# Substitutions in a nanobody designed against Acinetobacter TusA

The starting design was a nanobody (VHH) modelled against the β-strands of a TusA family sulfurtransferase from Acinetobacter. All structures here were predicted, and all effects on binding were computed from them rather than measured.

Target: MENMDLGRINLQGLRCPIPILRIKRMLKNNSDLKNLEVITDHLDVVKDIYLFCQKNEYGCVDQRINDTEFLIVIKI

Starting nanobody: QLQLVESGGGLVQAGGSLRLSCTASGSTLLSGWFRQGPGKEREFVAYIVDRSGSTYYADSVKGRFTISRDNAKNTLYLQMNSLKSEDTAVYYCAAVAASPPATRVWGKGTRVTVSS

Modelled complex:
Amino acid sequence: MENMDLGRINLQGLRCPIPILRIKRMLKNNSDLKNLEVITDHLDVVKDIYLFCQKNEYGCVDQRINDTEFLIVIKI
Amino acid sequence: QLQLVESGGGLVQAGGSLRLSCTASGSTLLSGWFRQGPGKEREFVAYIVDRSGSTYYADSVKGRFTISRDNAKNTLYLQMNSLKSEDTAVYYCAAVAASPPATRVWGKGTRVTVSS
Repeated sequence: MENMDLGRINLQGLRCPIPILRIKRMLKNNSDLKNLEVITDHLDVVKDIYLFCQKNEYGCVDQRINDTEFLIVIKI
Repeated sequence: QLQLVESGGGLVQAGGSLRLSCTASGSTLLSGWFRQGPGKEREFVAYIVDRSGSTYYADSVKGRFTISRDNAKNTLYLQMNSLKSEDTAVYYCAAVAASPPATRVWGKGTRVTVSS
């Protein structure tokens, strides 16, 4: 059984503004989310996600995990 | 403020194993391990996401290191197997508090030395 307050989204290969639109849609469609794990391969996307989190007062932490991938964890 | 206390560092021969522990003083969103080798910048080793249990590893440690949590003890572990001389470093526990603002906090570090 999946936990309704946990989400994961893979945004590799996507560039701005698509990643933010996907995150917004996911939050709209899943109002119970408390945590969102995001994978992206583009630093500009990481920066956009940080700005989005800052505007909405969400917690936001990022980490480059290898040569190509960044993990972002958002606390909603 | 969230506080982290590491333990388990020491001297071990190449090919050996060692288990690091980190106890957190409060609830975390994300917790993990970084390391800093001699003359190197601090580098990511592993993360575990508190609520999901999802794990993430640097390529250099995949298959050899395992990150885990004991929720009852609020304790993070790093099981290090098949150790190499390149793994010699000060290992730092890192965690992000569950409460805003989400800020990464560091432990004091524990030294791991891998001898040939």

Residues are numbered sequentially along each chain, with no antibody numbering scheme.

In the nanobody's first binding loop, CDR1, Leu29 lay against the target's Asn35, Val73 and Lys75, and Leu30 also met Val73. In CDR2, Val49 touched target Glu37, Ser52 and Ser54 hydrogen-bonded to it, and Arg51 formed a salt bridge with target Asp5 while resting on Leu6. Just past that loop, Tyr56 hydrogen-bonded to Glu37 and covered the target's Ile39, Ile65 and Leu71. The nanobody's Phe34, Phe44 and Tyr47 gathered around target Gln63. From CDR3, Arg104 hydrogen-bonded to that glutamine and Val96 met target Val61.

Each variant was made from the running best, initially this design, and compared with it.

## 1. p.Leu29Ile, p.Ser54Gly and p.Ala98Gly

With a substitution in each binding loop, computed binding fell sharply. The nanobody could no longer be placed reliably. Leu29 had rested on the target, Ser54 had bonded to target Glu37, and Ala98 had grazed target Lys75. Altered packing or looser loops could be responsible, but no single substitution can be blamed.

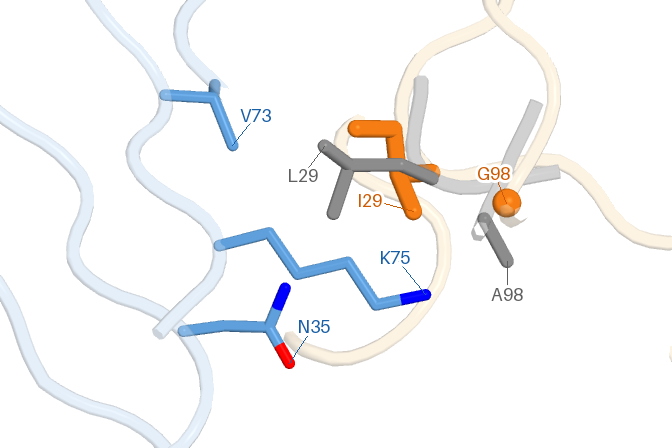
p.Leu29Ile and p.Ala98Gly near target Asn35, Val73 and Lys75, with old side chains gray, new ones orange and target residues blue. Only one of the repeated predictions is pictured each time, with dashes for its possible hydrogen bonds; the text counts only contacts that most of the models share.

## 2. p.Tyr56Ile

Isoleucine at position 56 was strongly disfavored by the calculation, which found no dependable binding mode. Although hydrophobic, it has neither the hydroxyl that reached target Glu37 nor the broad ring that covered Ile39, Ile65 and Leu71.

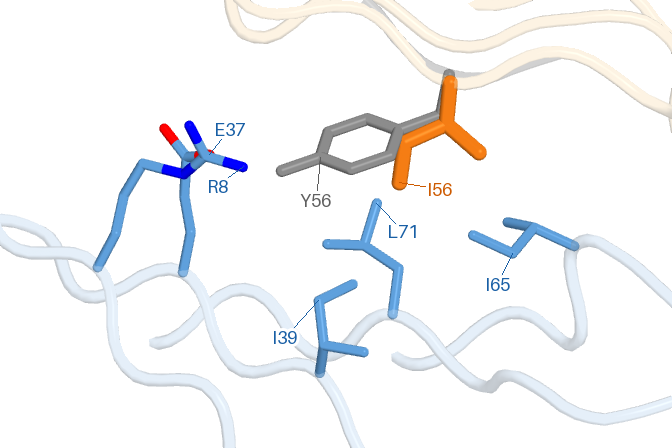
p.Tyr56Ile laid onto the earlier design's pose, with target Arg8, Glu37, Ile39, Ile65 and Leu71.

## 3. p.Tyr47Leu

This substitution at the base of CDR2 left computed binding about level and was not kept. Leucine preserved the contact with target Gln63 and added Leu71, while nanobody Leu30 lost target Val73 and Tyr56 lost its hydrogen bond to Glu37. Gains and losses may have cancelled.

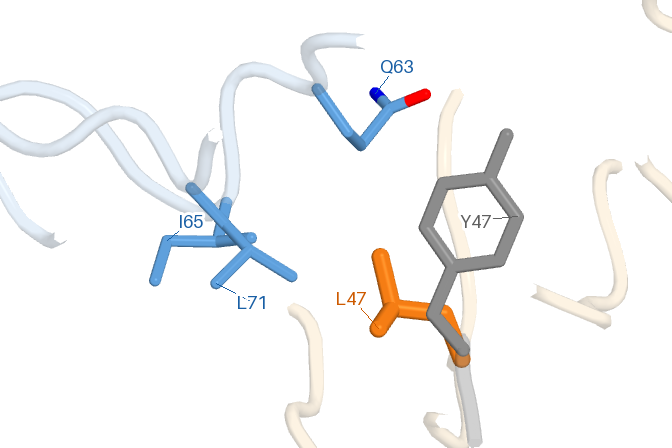
p.Tyr47Leu beside target Gln63, Ile65 and Leu71.

## 4. p.Ser54Asn

With asparagine at this CDR2 position, the modelled interaction got stronger. Like serine, it hydrogen-bonded to target Glu37, but it also settled against that residue, suggesting that the longer amide fitted more closely. The variant became the running best.

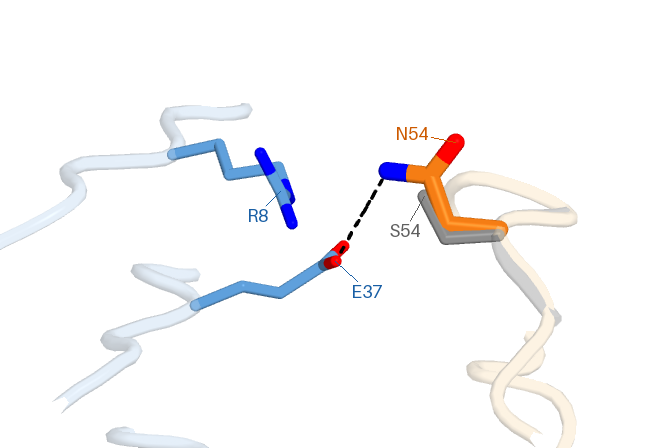
p.Ser54Asn beside target Arg8 and Glu37.

## 5. p.Pro100Gly

Replacing this CDR3 proline with glycine raised computed binding, and the substitution was carried forward. Proline had made no lasting contact, whereas Gly100 and nearby Ala97 formed backbone hydrogen bonds to target Lys75. Nanobody Ala102 reached target Gly59 and Tyr47 reached Leu71, though Arg51 left Leu6 and Tyr56 lost a hydrogen bond it had been making to target Arg8. Glycine's flexibility may have let this version of the loop settle closer.

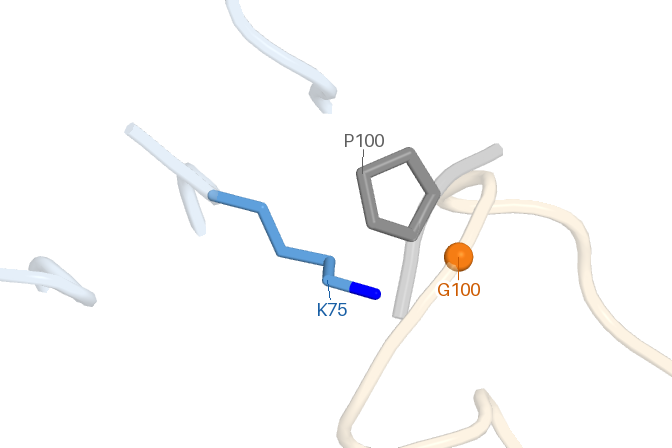
p.Pro100Gly near target Lys75, with the old binder laid onto the new pose.

## 6. p.Tyr56Leu

Leucine in place of Tyr56 was expected to reduce affinity greatly. No convincing complex emerged. Branched differently from isoleucine, it was apparently still a poor substitute for a flat ring across the target's Ile39, Ile65 and Leu71, and it could not hydrogen-bond to Glu37.

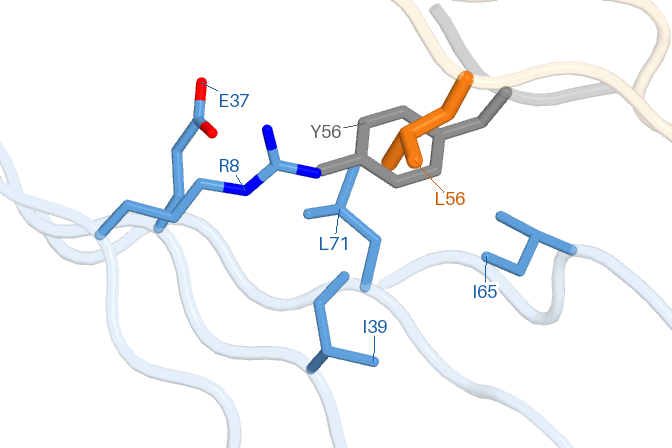
p.Tyr56Leu with target Arg8, Glu37, Ile39, Ile65 and Leu71.

## 7. p.Asn54Arg

Arginine made little difference to the modelled interaction, so Asn54 stayed. The hydrogen bond to target Glu37 became a salt bridge, but the new side chain also lay against the positively charged target Arg8, and nanobody Tyr47 lost Leu71. Repulsion plausibly offset the attraction.

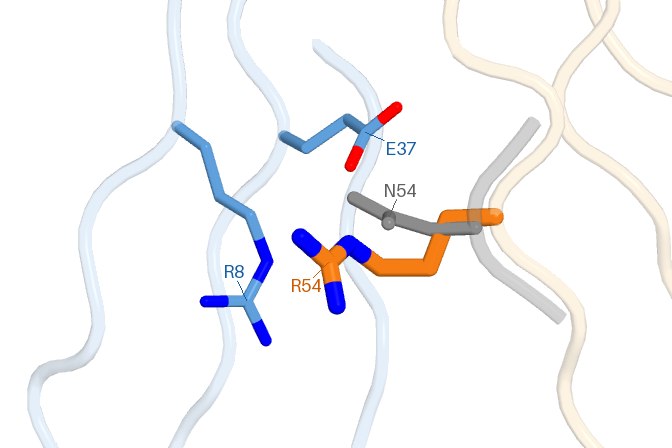
p.Asn54Arg beside target Arg8 and Glu37.

## 8. p.Leu29Met, p.Tyr56Ala and p.Ala102Glu

The calculation heavily disfavored this combination and gave it no reliable placement. Alanine removed the Tyr56 ring, methionine reshaped a CDR1 contact, and glutamate put a charge where Ala102 had met target Gly59 and Lys75. The earlier variants make position 56 a likely contributor, but the effects were not separated.

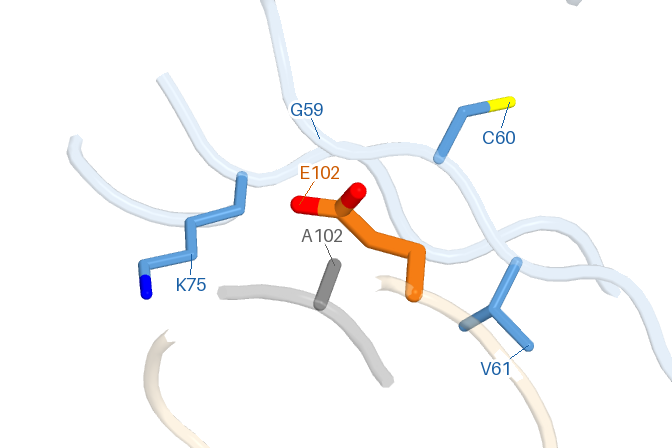
p.Ala102Glu near target Gly59, Cys60, Val61 and Lys75.

## 9. p.Tyr47Pro

Proline at position 47 made the modelled interaction much weaker. It still touched target Gln63 but not Leu71, and nanobody Arg104 gained a hydrogen bond to the backbone of target Asp62. These small shifts hardly explain the drop. Since leucine was tolerated, proline may have strained the strand leading into CDR2.

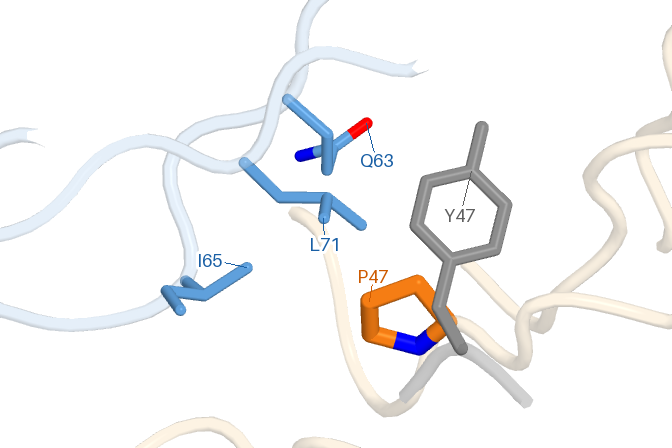
p.Tyr47Pro beside target Gln63, Ile65 and Leu71.

## 10. p.Pro101Ile

Computed binding went down with isoleucine at this CDR3 position. Proline had only brushed target Lys75, and isoleucine made no consistent contact. Nanobody Ala97 lost its backbone bond to Lys75 and Tyr47 lost Leu71, although Tyr56 regained Arg8. Pro101 may have helped by shaping the loop.

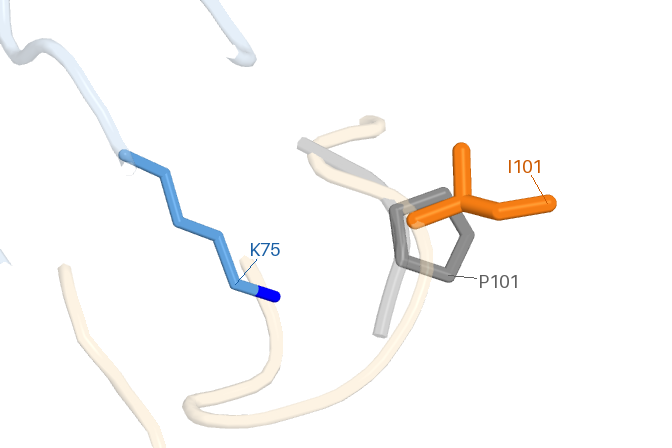
p.Pro101Ile near target Lys75.

## 11. p.Gly100Tyr

Tyrosine at position 100 was expected to cut affinity substantially. Glycine's backbone bond to target Lys75 gave way to glancing contacts with Glu57, Tyr58, Gly59 and Lys75. Nanobody Ala97 and Ala102 also lost Lys75, and restored contacts with target Leu6 and Arg8 did not compensate. The bulky ring probably held the loop away.

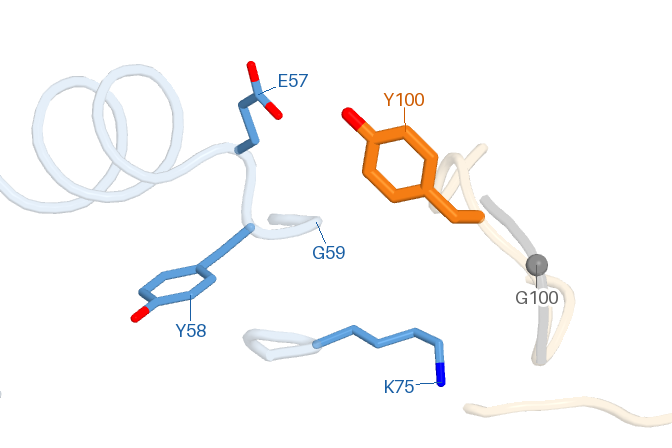
p.Gly100Tyr with target Glu57, Tyr58, Gly59 and Lys75.

## 12. p.Val49Ile, p.Asp50Thr and p.Ser99Tyr

Together, these were favored by the calculation, and all three entered the running best. Their own contacts explain little: Ile49 touched target Glu37 as valine had, position 50 still made no regular contact, and Tyr99, like serine, skimmed target Lys75. Elsewhere, Arg51 recovered target Leu6 and Tyr56 recovered Arg8, while Tyr47 lost Leu71 and Ala102 lost Lys75. Extra bulk or less negative charge in the loop facing Glu37 might have helped, but the credit cannot be divided.

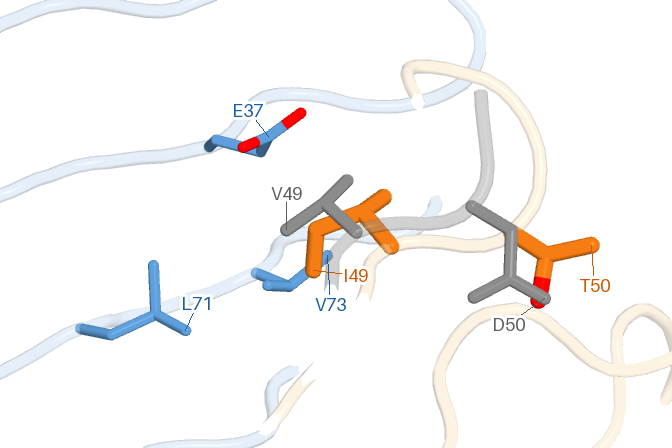
p.Val49Ile and p.Asp50Thr with target Glu37, Leu71 and Val73.

## 13. p.Thr103Val

Exchanging this CDR3 threonine for valine weakened the modelled interaction. Neither residue held a contact with the target, though nanobody Leu30 lost target Val73. Swapping a hydroxyl for a methyl presumably acted indirectly, by a route the contacts do not reveal.

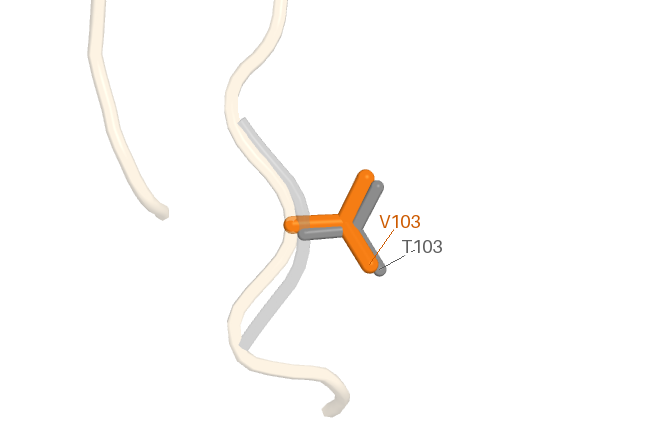
p.Thr103Val, with no target residue close enough to draw.

## 14. p.Gly100Pro

Restoring the original proline left computed binding essentially unchanged, and glycine was retained. Positions 100 and 97 both lost their backbone bonds to target Lys75, so those bonds cannot simply be credited for variant 5. Glycine's advantage seems to have depended on the surrounding sequence, which now included Tyr99.

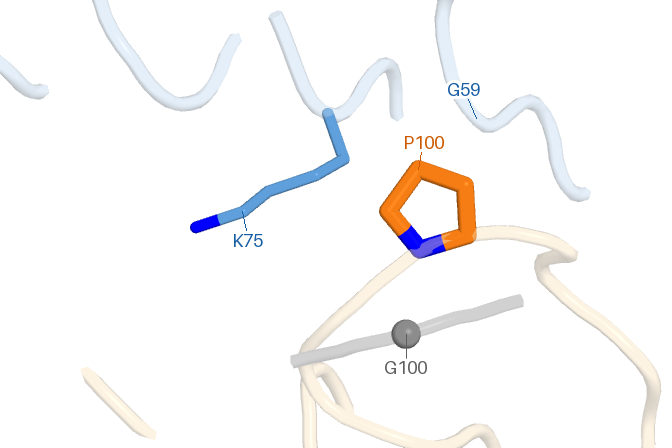
p.Gly100Pro near target Gly59 and Lys75.

## 15. p.Tyr56Asp

Aspartate at position 56 sent computed binding steeply down, leaving no trustworthy arrangement of the complex. Tyrosine had hydrogen-bonded to target Arg8 and Glu37 while covering the hydrophobic patch. A short carboxylate would cover little of that surface and could repel Glu37.

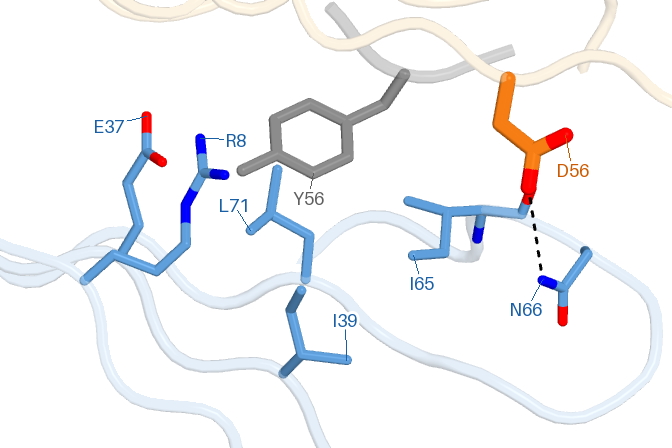
p.Tyr56Asp with target Arg8, Glu37, Ile39, Ile65, Asn66 and Leu71.

## 16. p.Arg51Ser

The calculation was roughly indifferent to serine at this CDR2 position, and Arg51 remained. A hydrogen bond to target Asn35 replaced the salt bridge with Asp5 and the contact with Leu6. Either the new bond compensated or the old contacts contributed little.

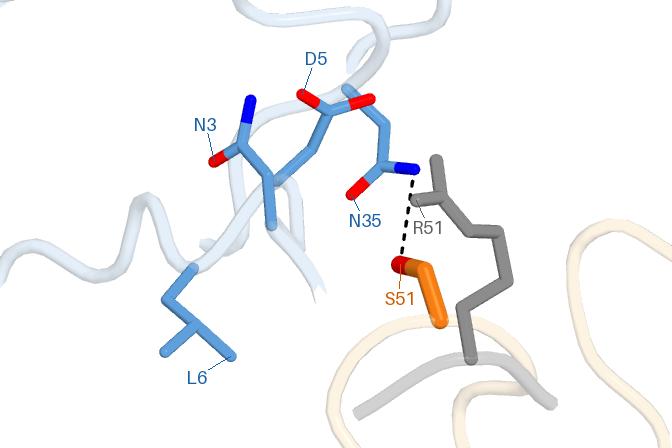
p.Arg51Ser with target Asn3, Asp5, Leu6 and Asn35.

## 17. p.Arg104Tyr

The modelled interaction became far weaker with tyrosine near the end of CDR3. It leaned on target Val61 and hydrogen-bonded to the Asp62 backbone, but arginine's bond to Gln63 was gone. A long, flexible donor reaching Gln63 appears to have suited this site better.

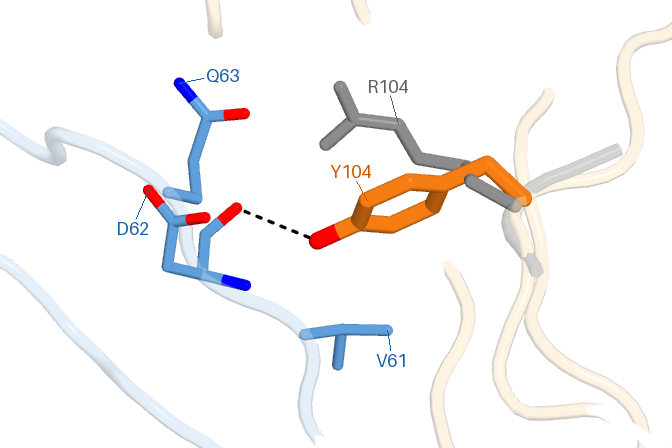
p.Arg104Tyr beside target Val61, Asp62 and Gln63.

## 18. p.Tyr47Trp, p.Ile49Asp and p.Arg104Tyr

This trio was expected to reduce affinity severely, and its position on the target was uncertain. It altered Tyr47 and Arg104, both partners of target Gln63, and put an acid where Ile49 had touched Glu37. p.Arg104Tyr had been strongly disfavored alone, so the cost of the other two is unknown.

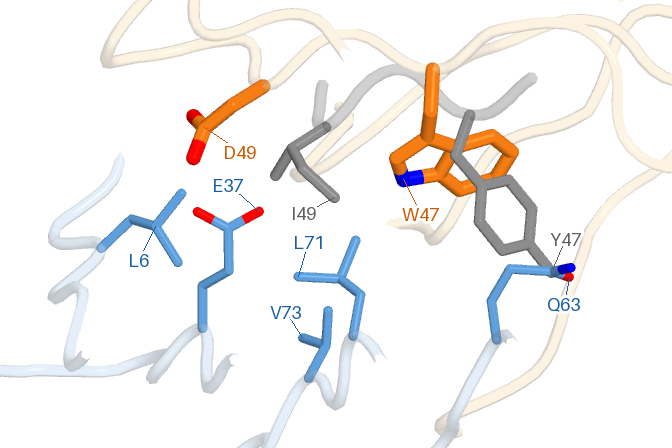
p.Ile49Asp and p.Tyr47Trp with target Leu6, Glu37, Gln63, Leu71 and Val73.

## 19. p.Tyr56Pro

Proline at position 56 was sharply disfavored, with no credible complex predicted. It removed both the ring that lay on the target's hydrophobic patch and the hydroxyl suited to Arg8 and Glu37, and it may also have distorted the nanobody's strand.

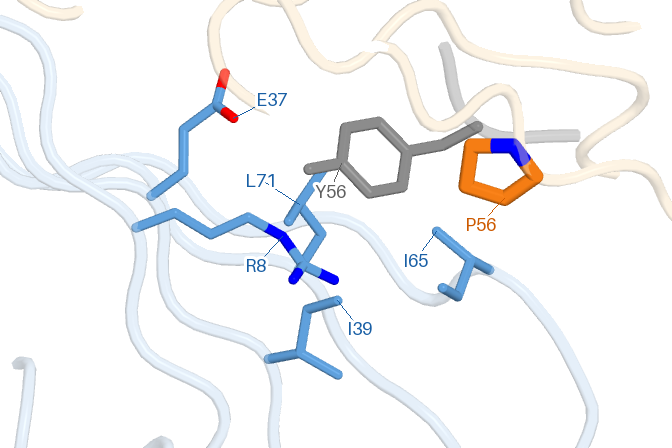
p.Tyr56Pro with target Arg8, Glu37, Ile39, Ile65 and Leu71.

## The final design

The overall best was variant 12, carrying p.Val49Ile, p.Asp50Thr, p.Ser54Asn, p.Ser99Tyr and p.Pro100Gly. Its computed binding was far above that of the start, and its interface was predicted with confidence.

Final nanobody: QLQLVESGGGLVQAGGSLRLSCTASGSTLLSGWFRQGPGKEREFVAYIITRSGNTYYADSVKGRFTISRDNAKNTLYLQMNSLKSEDTAVYYCAAVAAYGPATRVWGKGTRVTVSS

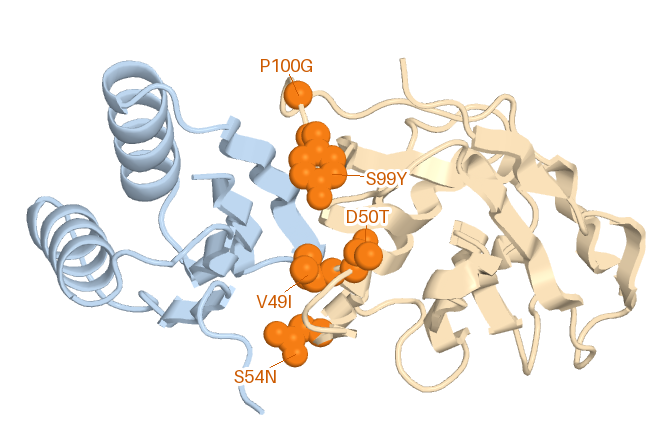
The whole final complex, with the target pale blue, the nanobody pale orange and side chains that differ from the start as orange spheres.

## What this target wants from a binder

Most consistently, the predictions favored tyrosine at nanobody position 56, with its ring over target Ile39, Ile65 and Leu71 and its hydroxyl near Arg8 and Glu37. Every replacement tried was strongly disfavored, including hydrophobic ones, though no other aromatic was tested.

Around target Glu37, they favored polar partners: Ser52 was present throughout, and asparagine outdid serine at 54, where arginine added nothing further. Around target Gln63, they favored keeping Arg104, alongside the unvaried Phe34 and Phe44 and either tyrosine or leucine at 47. Leu29 and Leu30 supplied hydrophobic contact with target Val73, while position 51 accepted arginine or serine.

In CDR3, near target Lys75, the calculations preferred a compact residue at 100, with glycine matching or beating proline, and they favored retaining Pro101 and Thr103 despite little or no direct contact. They argued against tyrosine at 100 or 104, proline at 47 and giving up the ring at 56.